Mutating an antibody against a clostridial ParB/Sulfiredoxin domain-containing protein

An arginine at the end of a helix, just where the chain passed into an arginine-rich loop, was the most distinctive residue of the site on this ParB/Sulfiredoxin domain-containing protein from Clostridia. Both the heavy and light chains of the starting antibody Fv reached it. All structures described here, and all gains, losses and unchanged outcomes, were computed rather than measured.

Target sequence: MELSGLKLSDIHPSQFYISLEKLRQVEKWFRPDDLSHFEPVPVKRLNGRIIFTDGHTRAFAAYRKGLAKIPLVWDEDELDWEAYQLCADACSSRGIHTISDLQDRVVDADVYQHLWNDWCDTLHEILALRRSRPSLYSDYNNNGDES

Starting Fv sequences: VH: EVQLVQSGPELKKPGASVKVSCKASGYTFTDLYLNWVRQAPGQGLEWMGWINTETGEPTYADDFKGRFVFSLDTSVSTAYLQISSLKAEDTAVYYCERTILIDNWGQGTLVTVSS VL: DIQVTQSPSSLSASVGDRVTITCITSTDEKPIINWYQQKPGKVPKLLISGKNPRVPGVPSRFSGSGSGTDFTLTISSLQPEDVATYYCLQIYRDTDTFGQGTKVEIK

Folding the sequences together gives this model.
């Protein structure tokens, strides 16, 4: 599927919380009627799904304003796709399949740290101990959603 | 969906051999180590070791160095546990298991060793 | 031999009681501790991994805590469906080590 045909509802999250603080920063500049300054949100095709690799907060802000589509880009960075696949699977196990499923998962910084960042840290620790192949990619970005 | 599907129950006599299979699906088999865990009737869980699913290199817990052999067939995403020279004390449920954050256990394979 | 000591080996408590299970690790070098629940005839089920919150579908009455060598699983208000055997698992370097298990029963 080409990027121009993708809706927000076609893209699977790889993060299961939204930082309220980050969302408020996005809302200071986000204008749903003018996307000329909207940095495209990166996506990747993994195991039959198209997933967000970053930009969950921007995508969520756009969703909240009623947008069905946003500017997208294929992620061509060399990232830890095994970790991203596990994150997307973790979202699915929590009933999170689209950005709209994050509506009840906007949390303050303390909760975000405990429920998301610490989970990512534990995932990284376990992968370092139990992955069969050495990682050939850049560090997993901790799904730090950048506005 | 990740699944680990194990072979069915085995009834064996002392001195025989058994080979338990664990077929993985729903993920890239060679990404993560695969663990083997034993549970004798009425007893606790025992970690037997793991196998590197890319290289086939096994690591065995001390009590399982010897008659227990881990192997792979990556062409069919399957891991194997072979137990030779079976003893009555090998009677147990044997599990294959993947990773701890996204919990995936096989259904277990009961191996019964009796005269 | 690496040993991980779990206590108590069994306990019996009333519905609504607070239950605490302790896992003493073989190392203080920041092992990862997992907690599993196993009901009779069933496969073990992961409750908590490392410093994470409980796994999806696990009731909020289950929590994990600890540091150094002392780790604890707490059931804040024991329910009849919590009757099971509980295991801690130490993940450290190239070895996984289960505790002996704690059988939890209702009085």
């Amino acid at each position: 599927m080409e990027l121009s045909g993708l809706k927000l509802s076609d893209i699977h999250p790889s993060q299961f919380y939204i930082s309220l603080e980050k969302l408020r920063q996005v809302e200071k500049w986000f204008r749903p009627d003018d996307l000329s300054h909207f940095e495209p949100v990166p996506v990747k095709r993994l195991n039959g799904r198209i997933i967000f690799t970053d930009g969950h907060t921007r995508a969520f802000a756009a969703y909240r304003k009623g947008l069905a589509k946003i500017p997208l880009v294929w992620d061509e960075d060399e990232l830890d796709w095994e970790a991203y696949q596990l994150c997307a699977d973790a979202c699915s196990s929590r009933g999170i399949h689209t950005i709209s499923d994050l509506q009840d998962r906007v949390v303050d910084a303390d909760v975000y740290q405990h429920l998301w960042n610490d989970w990512c840290d534990t995932l990284h620790e376990i992968l370092a101990l139990r992955r069969s192949r050495p990682s050939l990619y850049s560090d997993y970005n901790n799904n730090g959603d950048e506005s | 969906e990740v699944q680990l599907v194990q072979s069915g129950p085995e009834l064996k006599k002392p001195g025989a051999s058994v080979k338990v299979s664990c077929k993985a699906s729903g993920y890239t088999f060679t990404d993560l180590y695969l663990n083997w865990v034993r549970q004798a009737p009425g007893q606790g869980l025992e970690w037997m070791g793991w196998i590197n699913t890319e290289t086939g290199e096994p690591t065995y817990a001390d009590d399982f160095k010897g008659r227990f052999v881990f192997s792979l067939d990556t062409s069919v995403s399957t891991a194997y546990l072979q137990i030779s020279s079976l003893k009555a004390e090998d009677t147990a449920v044997y599990y294959c298991e993947r990773t701890i954050l996204i919990d995936n256990w096989g259904q277990g394979t009961l191996v019964t060793v009796s005269s | 031999d690496i040993q991980v000591t779990q206590s108590p080996s069994s306990l019996s408590a009333s519905v609504g009681d607070r239950v605490t299970i302790t896992c003493i690790t073989s190392t203080d070098e920041k092992p990862i501790i997992n907690w599993y629940q196993q009901k009779p005839g069933k496969v073990p089920k992961l409750l908590i991994s490392g410093k994470n919150p409980r796994v999806p579908g696990v009731p909020s009455r289950f929590s994990g805590s600890g540091s150094g060598t002392d780790f604890t699983l707490t059931i804040s208000s024991l329910q009849p469906e919590d009757v099971a055997t509980y295991y801690c698992l130490q993940i450290y370097r190239d070895t996984d080590t289960f505790g002996q298990g704690t059988k939890v029963e209702i009085k």

Antibody residues are labelled heavy or light and numbered sequentially along each chain, not by an antibody numbering scheme. Residues without a chain label belong to the target.

The arginine was Arg130, which lay against heavy Tyr33 and formed a salt bridge with light Asp96. Heavy CDR1 and CDR2 held the following loop, Arg131 to Arg133, while heavy CDR3 rested on helical residues including Trp119, Leu123 and Ile126. Each variant was made from, and compared with, the working design, meaning the best one found up to that point.

The first variant carried light Pro56→Glu in CDR2, where the proline had rested against Arg94. The mutation was predicted to be beneficial, and it entered the working design. Glutamate kept that contact while forming salt bridges with Arg94 and Arg105 and a hydrogen bond to Tyr17. A carboxylate probably suited this basic patch better than an uncharged ring. Nearby, light Asn52 lost its hydrogen bond to the Trp119 backbone.

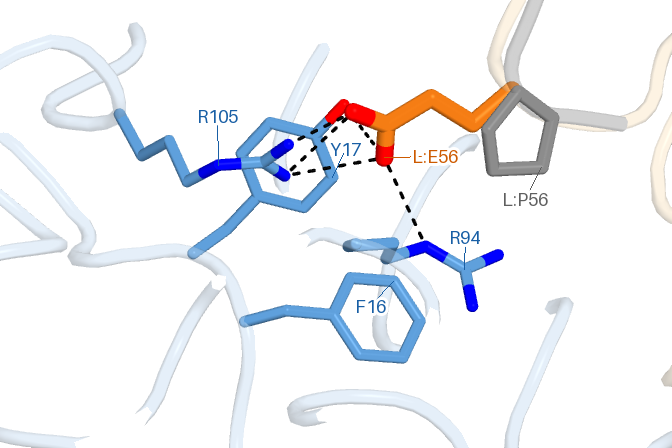
Light Pro56→Glu near Tyr17, Arg94 and Arg105, with the old binder laid onto the new pose, the old side chain gray, the new one orange and target residues blue. In every panel, a dashed line is a polar contact in that particular model; the text follows the consensus of the predictions, so the two can differ.

Light Asn52→Gly removed a side chain that now only grazed Leu115, Trp119 and Thr122. This too was predicted to be beneficial and was carried forward. The glycine backbone hydrogen-bonded to Thr122 and light Pro53 settled against Trp119, although light Lys51 lost its contacts with Asp118 and Thr122, and heavy Leu101 drew away from Ile126. A small, flexible residue may have let the loop fit the helix more closely.

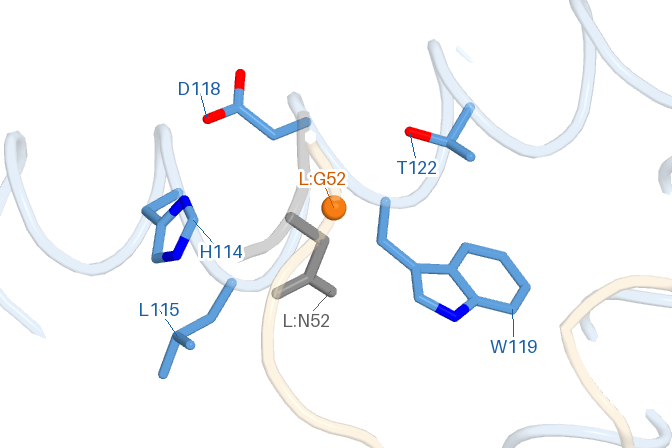
Light Asn52→Gly beside Leu115, Trp119 and Thr122.

In light CDR3, Arg93→His changed a residue whose backbone hydrogen-bonded to Arg130. The predicted effect was deleterious, so the arginine stayed. Histidine made only marginal contact with Leu129 and Arg130. Since the lost bond had come from the backbone, the side chain may have acted indirectly, through the shape of the loop.

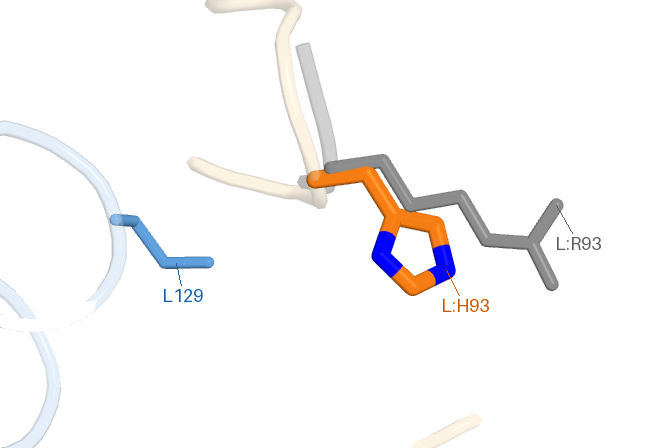
Light Arg93→His near Leu129.

The next variant combined heavy Leu32→Tyr/Asn52→Asp/Glu54→Asp. Heavy Leu32 and heavy Asn52 had been hydrogen-bonded to Ser132, while heavy Glu54 lay along Ser132 and Arg133 and paired with the charge of the latter. The combination was predicted to be strongly deleterious and was discarded. No reliable pose emerged. A bulkier ring, an added charge or a shorter acid could each have disturbed the hold on the target loop, and their effects could not be separated.

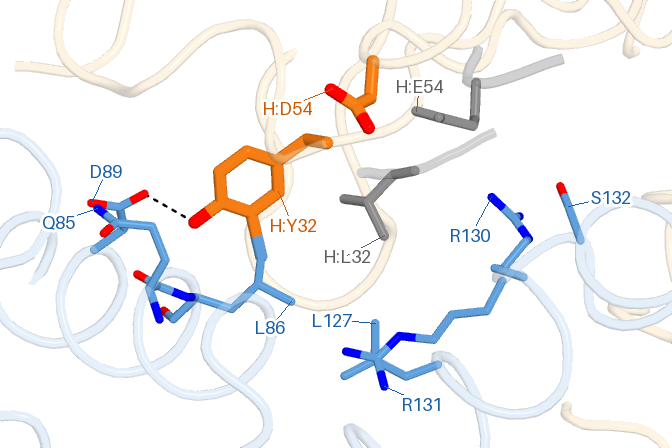
Heavy Leu32→Tyr and heavy Glu54→Asp, shown with Leu86, Leu127 and Arg130 to Ser132.

Light Ile91→Phe enlarged a CDR3 residue that had scarcely reached Leu129 and Arg130. It was predicted to be deleterious and was not kept. The ring did pack against Arg130, and light Lys51 gained contact with Asp121, so the contacts did not explain the result. An aromatic side chain may have been too bulky here.

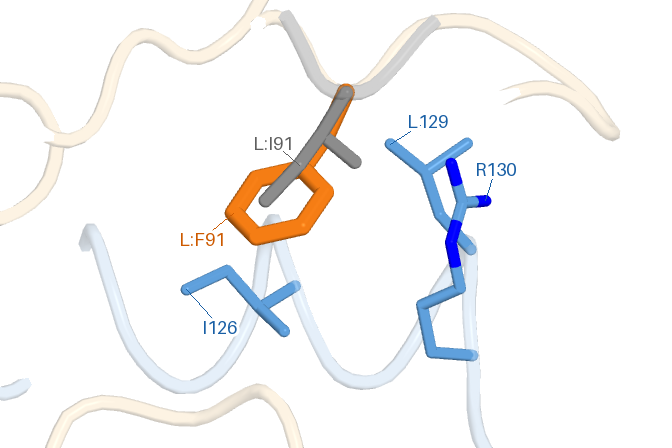
Light Ile91→Phe beside Ile126, Leu129 and Arg130.

Light Glu56→Pro restored the original residue in place of the acid that paired with Arg94 and Arg105. The reversion was predicted to be deleterious, and glutamate was retained. Proline still touched Arg94 but could form no salt bridge. Regained contacts of heavy Leu101 with Ile126 and light Lys51 with Thr122 apparently did not compensate, which supported the value of a negative charge at this patch.

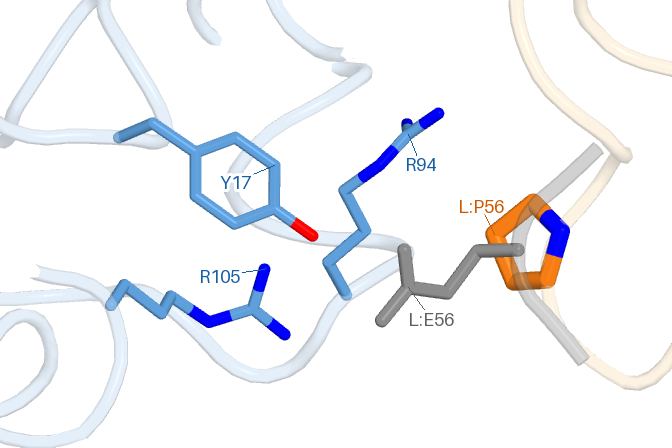
Light Glu56→Pro near Tyr17, Arg94 and Arg105.

At the base of heavy CDR3, Arg98→Ser shortened a residue that only brushed Leu86. A strongly deleterious effect was predicted, and the working design was left alone. Serine had no persistent target contact, and heavy Thr30, in another loop, lost its hydrogen bonds to Arg133. The arginine may have supported the arrangement of the heavy loops, a role that its slight contact with the target would not reveal.

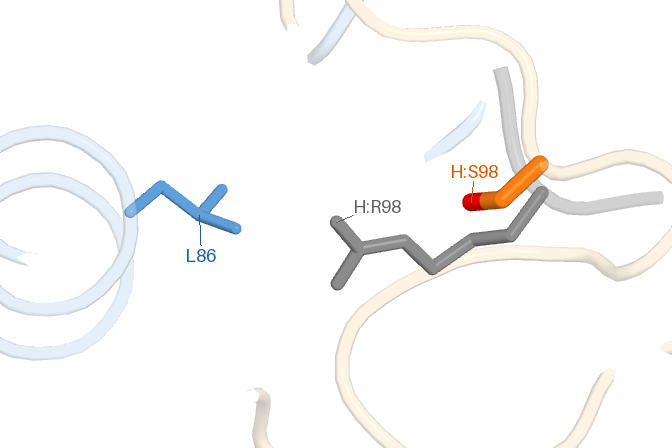
Heavy Arg98→Ser near Leu86.

Heavy Thr30→Ile altered a CDR1 residue that bonded to Arg133 through both backbone and side chain. The variant, predicted to be strongly deleterious, was rejected. The pose shifted, leaving isoleucine loosely near Asn47 and Gln85 and separating heavy Asp31 from Glu82 and Ser132. New contacts, including a salt bridge from heavy Arg98 to Asp89, did not make up for this. Isoleucine is branched like threonine but lacks the hydroxyl, which probably helped to fix the loop against Arg133.

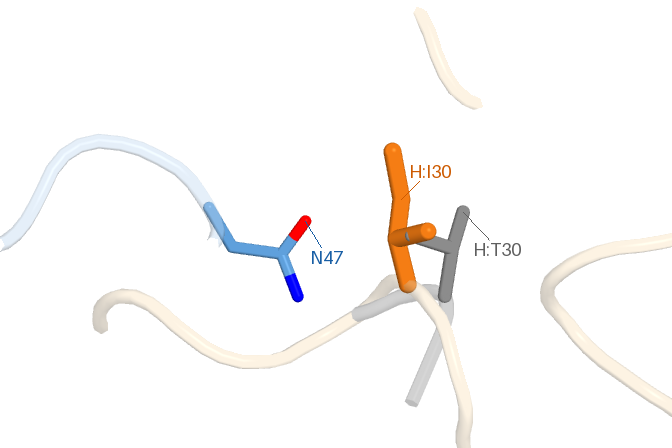
Heavy Thr30→Ile near Asn47, with the old binder laid onto the new pose.

Heavy Leu101→Arg placed a charge in CDR3 where leucine had nestled against Trp119, Thr122 and Leu123. This was predicted to be strongly deleterious, and leucine stayed. The complex could not be modelled with confidence. The likely difficulty was burying a charged group against a largely nonpolar helical face.

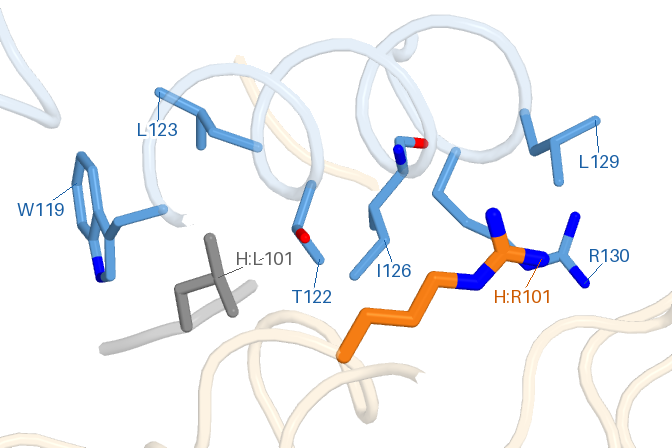
Heavy Leu101→Arg near Trp119, Thr122, Leu123 and Ile126, with the variant laid onto the earlier design's pose.

Heavy Thr30→Gly returned to the threonine bonded to Arg133, this time removing its side chain. Again the prediction was strongly deleterious, and the mutation was dropped. The backbone hydrogen bond survived, but the side-chain bond was gone. Neither glycine nor isoleucine offered a hydroxyl, so that group was the simplest explanation for both results.

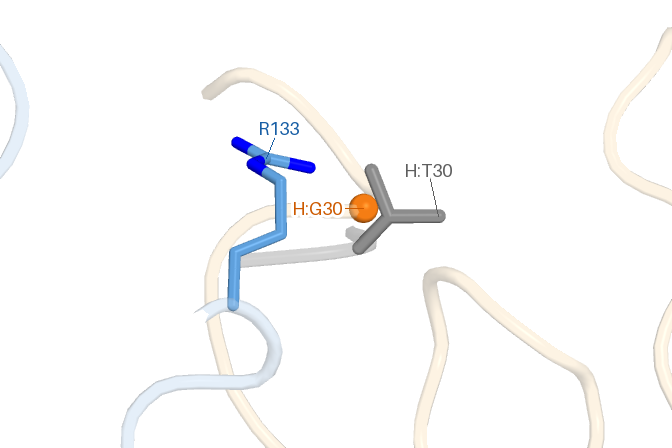
Heavy Thr30→Gly beside Arg133.

Heavy Leu101→Pro put a compact ring in place of the leucine contacting Trp119, Thr122 and Leu123. It was predicted to be neutral, so the working design did not change. Proline packed against Trp119 and Leu123 and added a backbone hydrogen bond to Trp119, while heavy Ile100 lost contact with Leu123 and Ile126. Gains and losses seemed to balance, suggesting that this surface could accept more than one nonpolar shape.

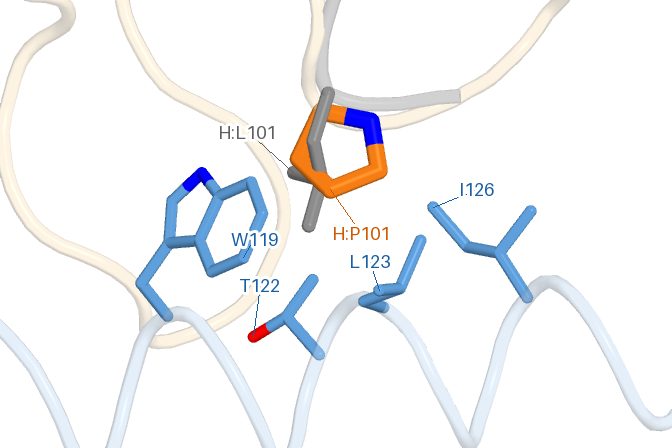
Heavy Leu101→Pro beside Trp119, Thr122, Leu123 and Ile126.

Light Asp96→Asn exchanged the CDR3 carboxylate paired with Arg130 for an amide of almost the same size. The exchange was predicted to be strongly deleterious and was not adopted. No dependable pose was obtained. Because the shape had hardly changed, the charge itself was probably what helped to anchor the antibody at Arg130.

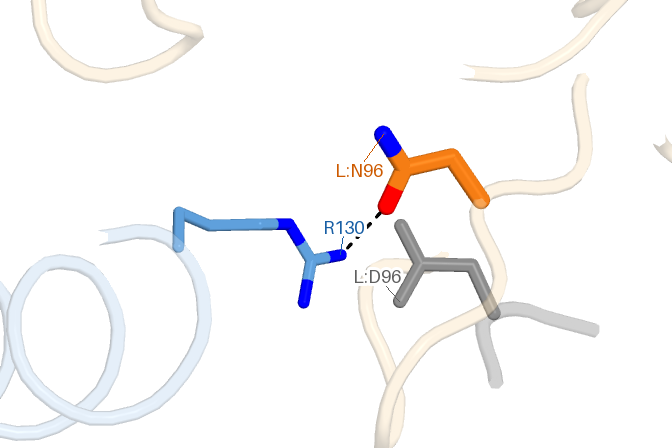
Light Asp96→Asn near Arg130.

Heavy Ile102→Leu moved the branch point of a CDR3 side chain lying against Asp89 and Ala90. The predicted effect was neutral, and isoleucine remained. Leucine kept the contact with Ala90 but not Asp89, while heavy Leu101 recovered Ile126. The exact aliphatic shape appeared to matter little here.

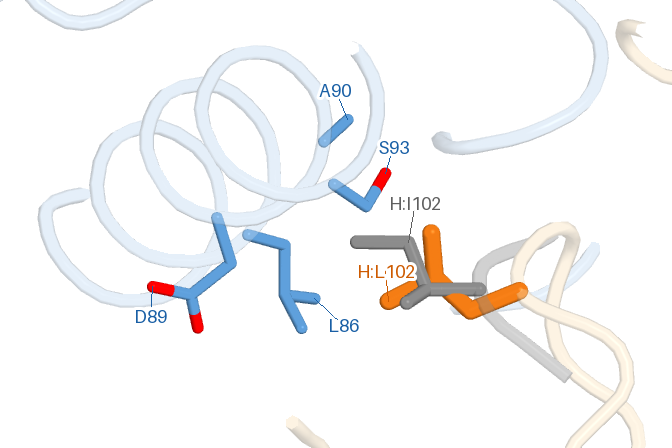
Heavy Ile102→Leu near Leu86, Asp89, Ala90 and Ser93.

Heavy Ile102→Asp was then combined with light Ile91→Leu/Arg93→His. Heavy Ile102 had packed against Asp89 and Ala90, light Ile91 had grazed Leu129 and Arg130, and the light Arg93 backbone had bonded to Arg130. Together the mutations were predicted to be beneficial, and all three entered the working design.

The new aspartate formed a salt bridge with Arg94, while both new light residues stayed at the margin of Leu129 and Arg130. The light Tyr92 backbone now bonded to Arg130, light Ile32 reached Leu129, and heavy Leu101 regained Ile126. The added charge pair was a plausible contributor, but no single mutation could be credited. Light Arg93→His had been predicted to be deleterious alone, so its cost was either outweighed or altered by its companions.

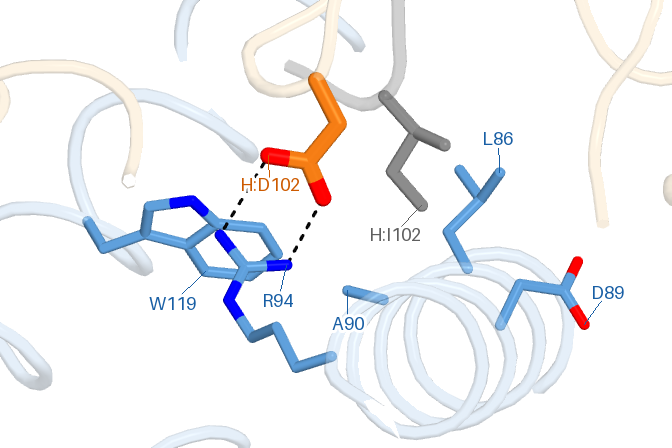
Heavy Ile102→Asp near Asp89, Ala90 and Arg94.

Heavy Tyr33→Phe removed the hydroxyl from a CDR1 ring that lay along Arg130, Arg131 and Ser132, with backbone bonds to Arg130 and Ser132. This variant was predicted to be neutral, and tyrosine was kept. Phenylalanine preserved the packing and the bond to Arg130, though not the bond to Ser132. The ring therefore seemed to matter more than its hydroxyl.

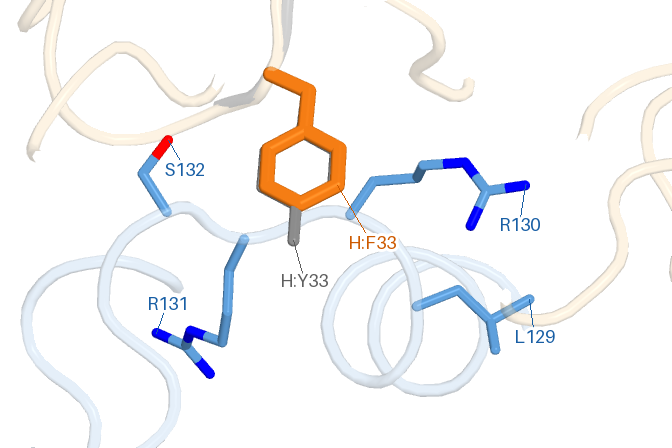
Heavy Tyr33→Phe beside Leu129 to Ser132.

Another variant carried heavy Thr28→Ala/Leu32→Met/Arg98→Thr. Heavy Thr28 had hydrogen-bonded to Asn47, heavy Leu32 had lightly touched Leu86, Leu127 and Arg130 to Ser132, and heavy Arg98 had brushed Leu86. The set was predicted to be strongly deleterious and was abandoned. In a shifted pose, alanine met Asn47 and Gln85, methionine met Leu86, and the new threonine had no lasting contact. Some contacts formed elsewhere, but heavy Thr30 again lost its bonds to Arg133. The resemblance to heavy Arg98→Ser made loss of that arginine a suspect, without clearing the other mutations.

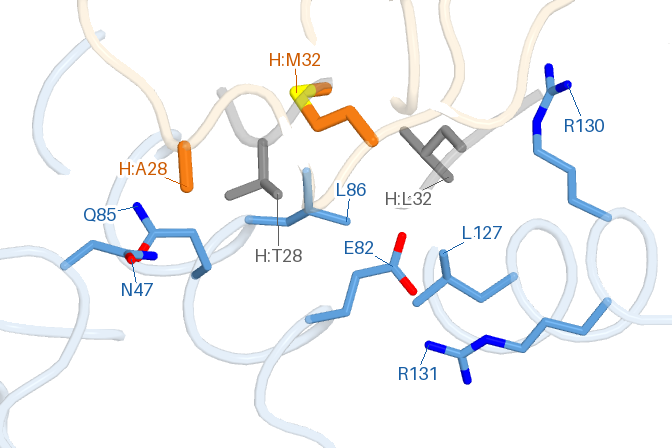
Heavy Leu32→Met and heavy Thr28→Ala near Asn47, Gln85, Leu86 and Arg131.

Heavy Leu101→Glu introduced an acid where leucine now touched Trp119, Thr122, Leu123 and Ile126. A strongly deleterious effect was predicted, and leucine was retained. Glutamate found no stable contact, and light Tyr92 lost its bond to Arg130. With proline tolerated and both charges disfavored, this position appeared to need a nonpolar residue.

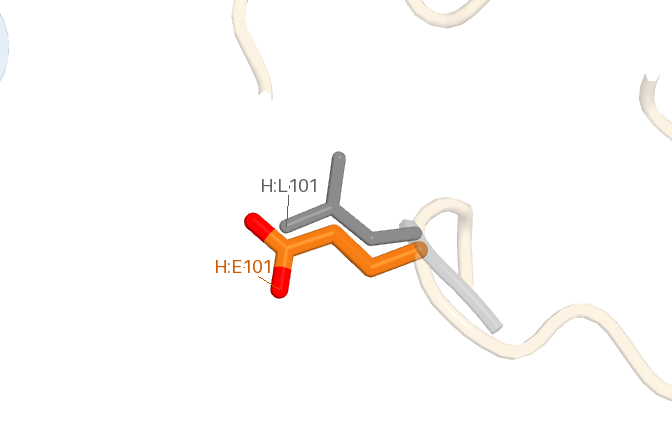
Heavy Leu101→Glu, with the old binder laid onto the new pose and no target residue close enough to be drawn.

The best design overall carried heavy Ile102→Asp and light Asn52→Gly/Pro56→Glu/Ile91→Leu/Arg93→His. It was predicted to be far better than the starting antibody, and its interface was modelled with confidence.

Final Fv sequences: VH: EVQLVQSGPELKKPGASVKVSCKASGYTFTDLYLNWVRQAPGQGLEWMGWINTETGEPTYADDFKGRFVFSLDTSVSTAYLQISSLKAEDTAVYYCERTILDDNWGQGTLVTVSS VL: DIQVTQSPSSLSASVGDRVTITCITSTDEKPIINWYQQKPGKVPKLLISGKGPRVEGVPSRFSGSGSGTDFTLTISSLQPEDVATYYCLQLYHDTDTFGQGTKVEIK

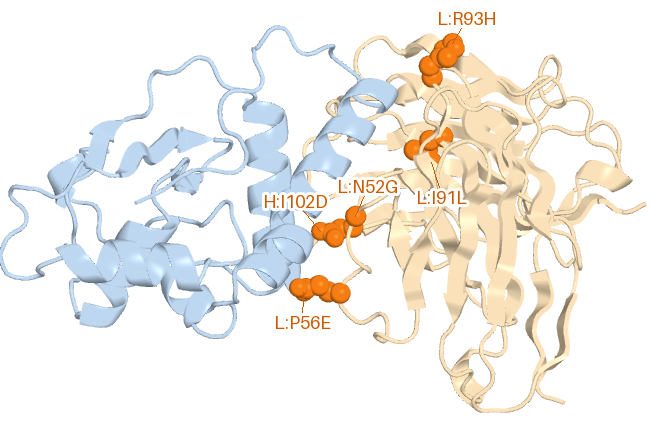
The whole final complex, with the target pale blue, the binder pale orange and side chains that differ from the start as orange spheres.

For this target, the predictions favored acids facing the arginines and nonpolar residues on the helical face. The clearest charge preferences were light Asp96 at Arg130 and light Glu56 at Arg94 and Arg105. Heavy Asp102 also paired with Arg94, and heavy Asp31 and Glu54 with Arg133, though their separate contributions were not established. The Arg130 to Arg133 stretch was well served by an aromatic ring at heavy 33 and a hydroxyl-bearing threonine at heavy 30. The surface around Trp119 and Leu123 suited leucine or proline at heavy 101, and glycine was preferred to asparagine at light 52, beside Thr122.

The predictions argued against either charge at heavy 101, neutralizing light Asp96, removing the hydroxyl at heavy 30 and placing a bulky ring at light 91. They also favored keeping heavy Arg98, despite how little of the target it touched, and caution in changing several residues at once around the Ser132 loop.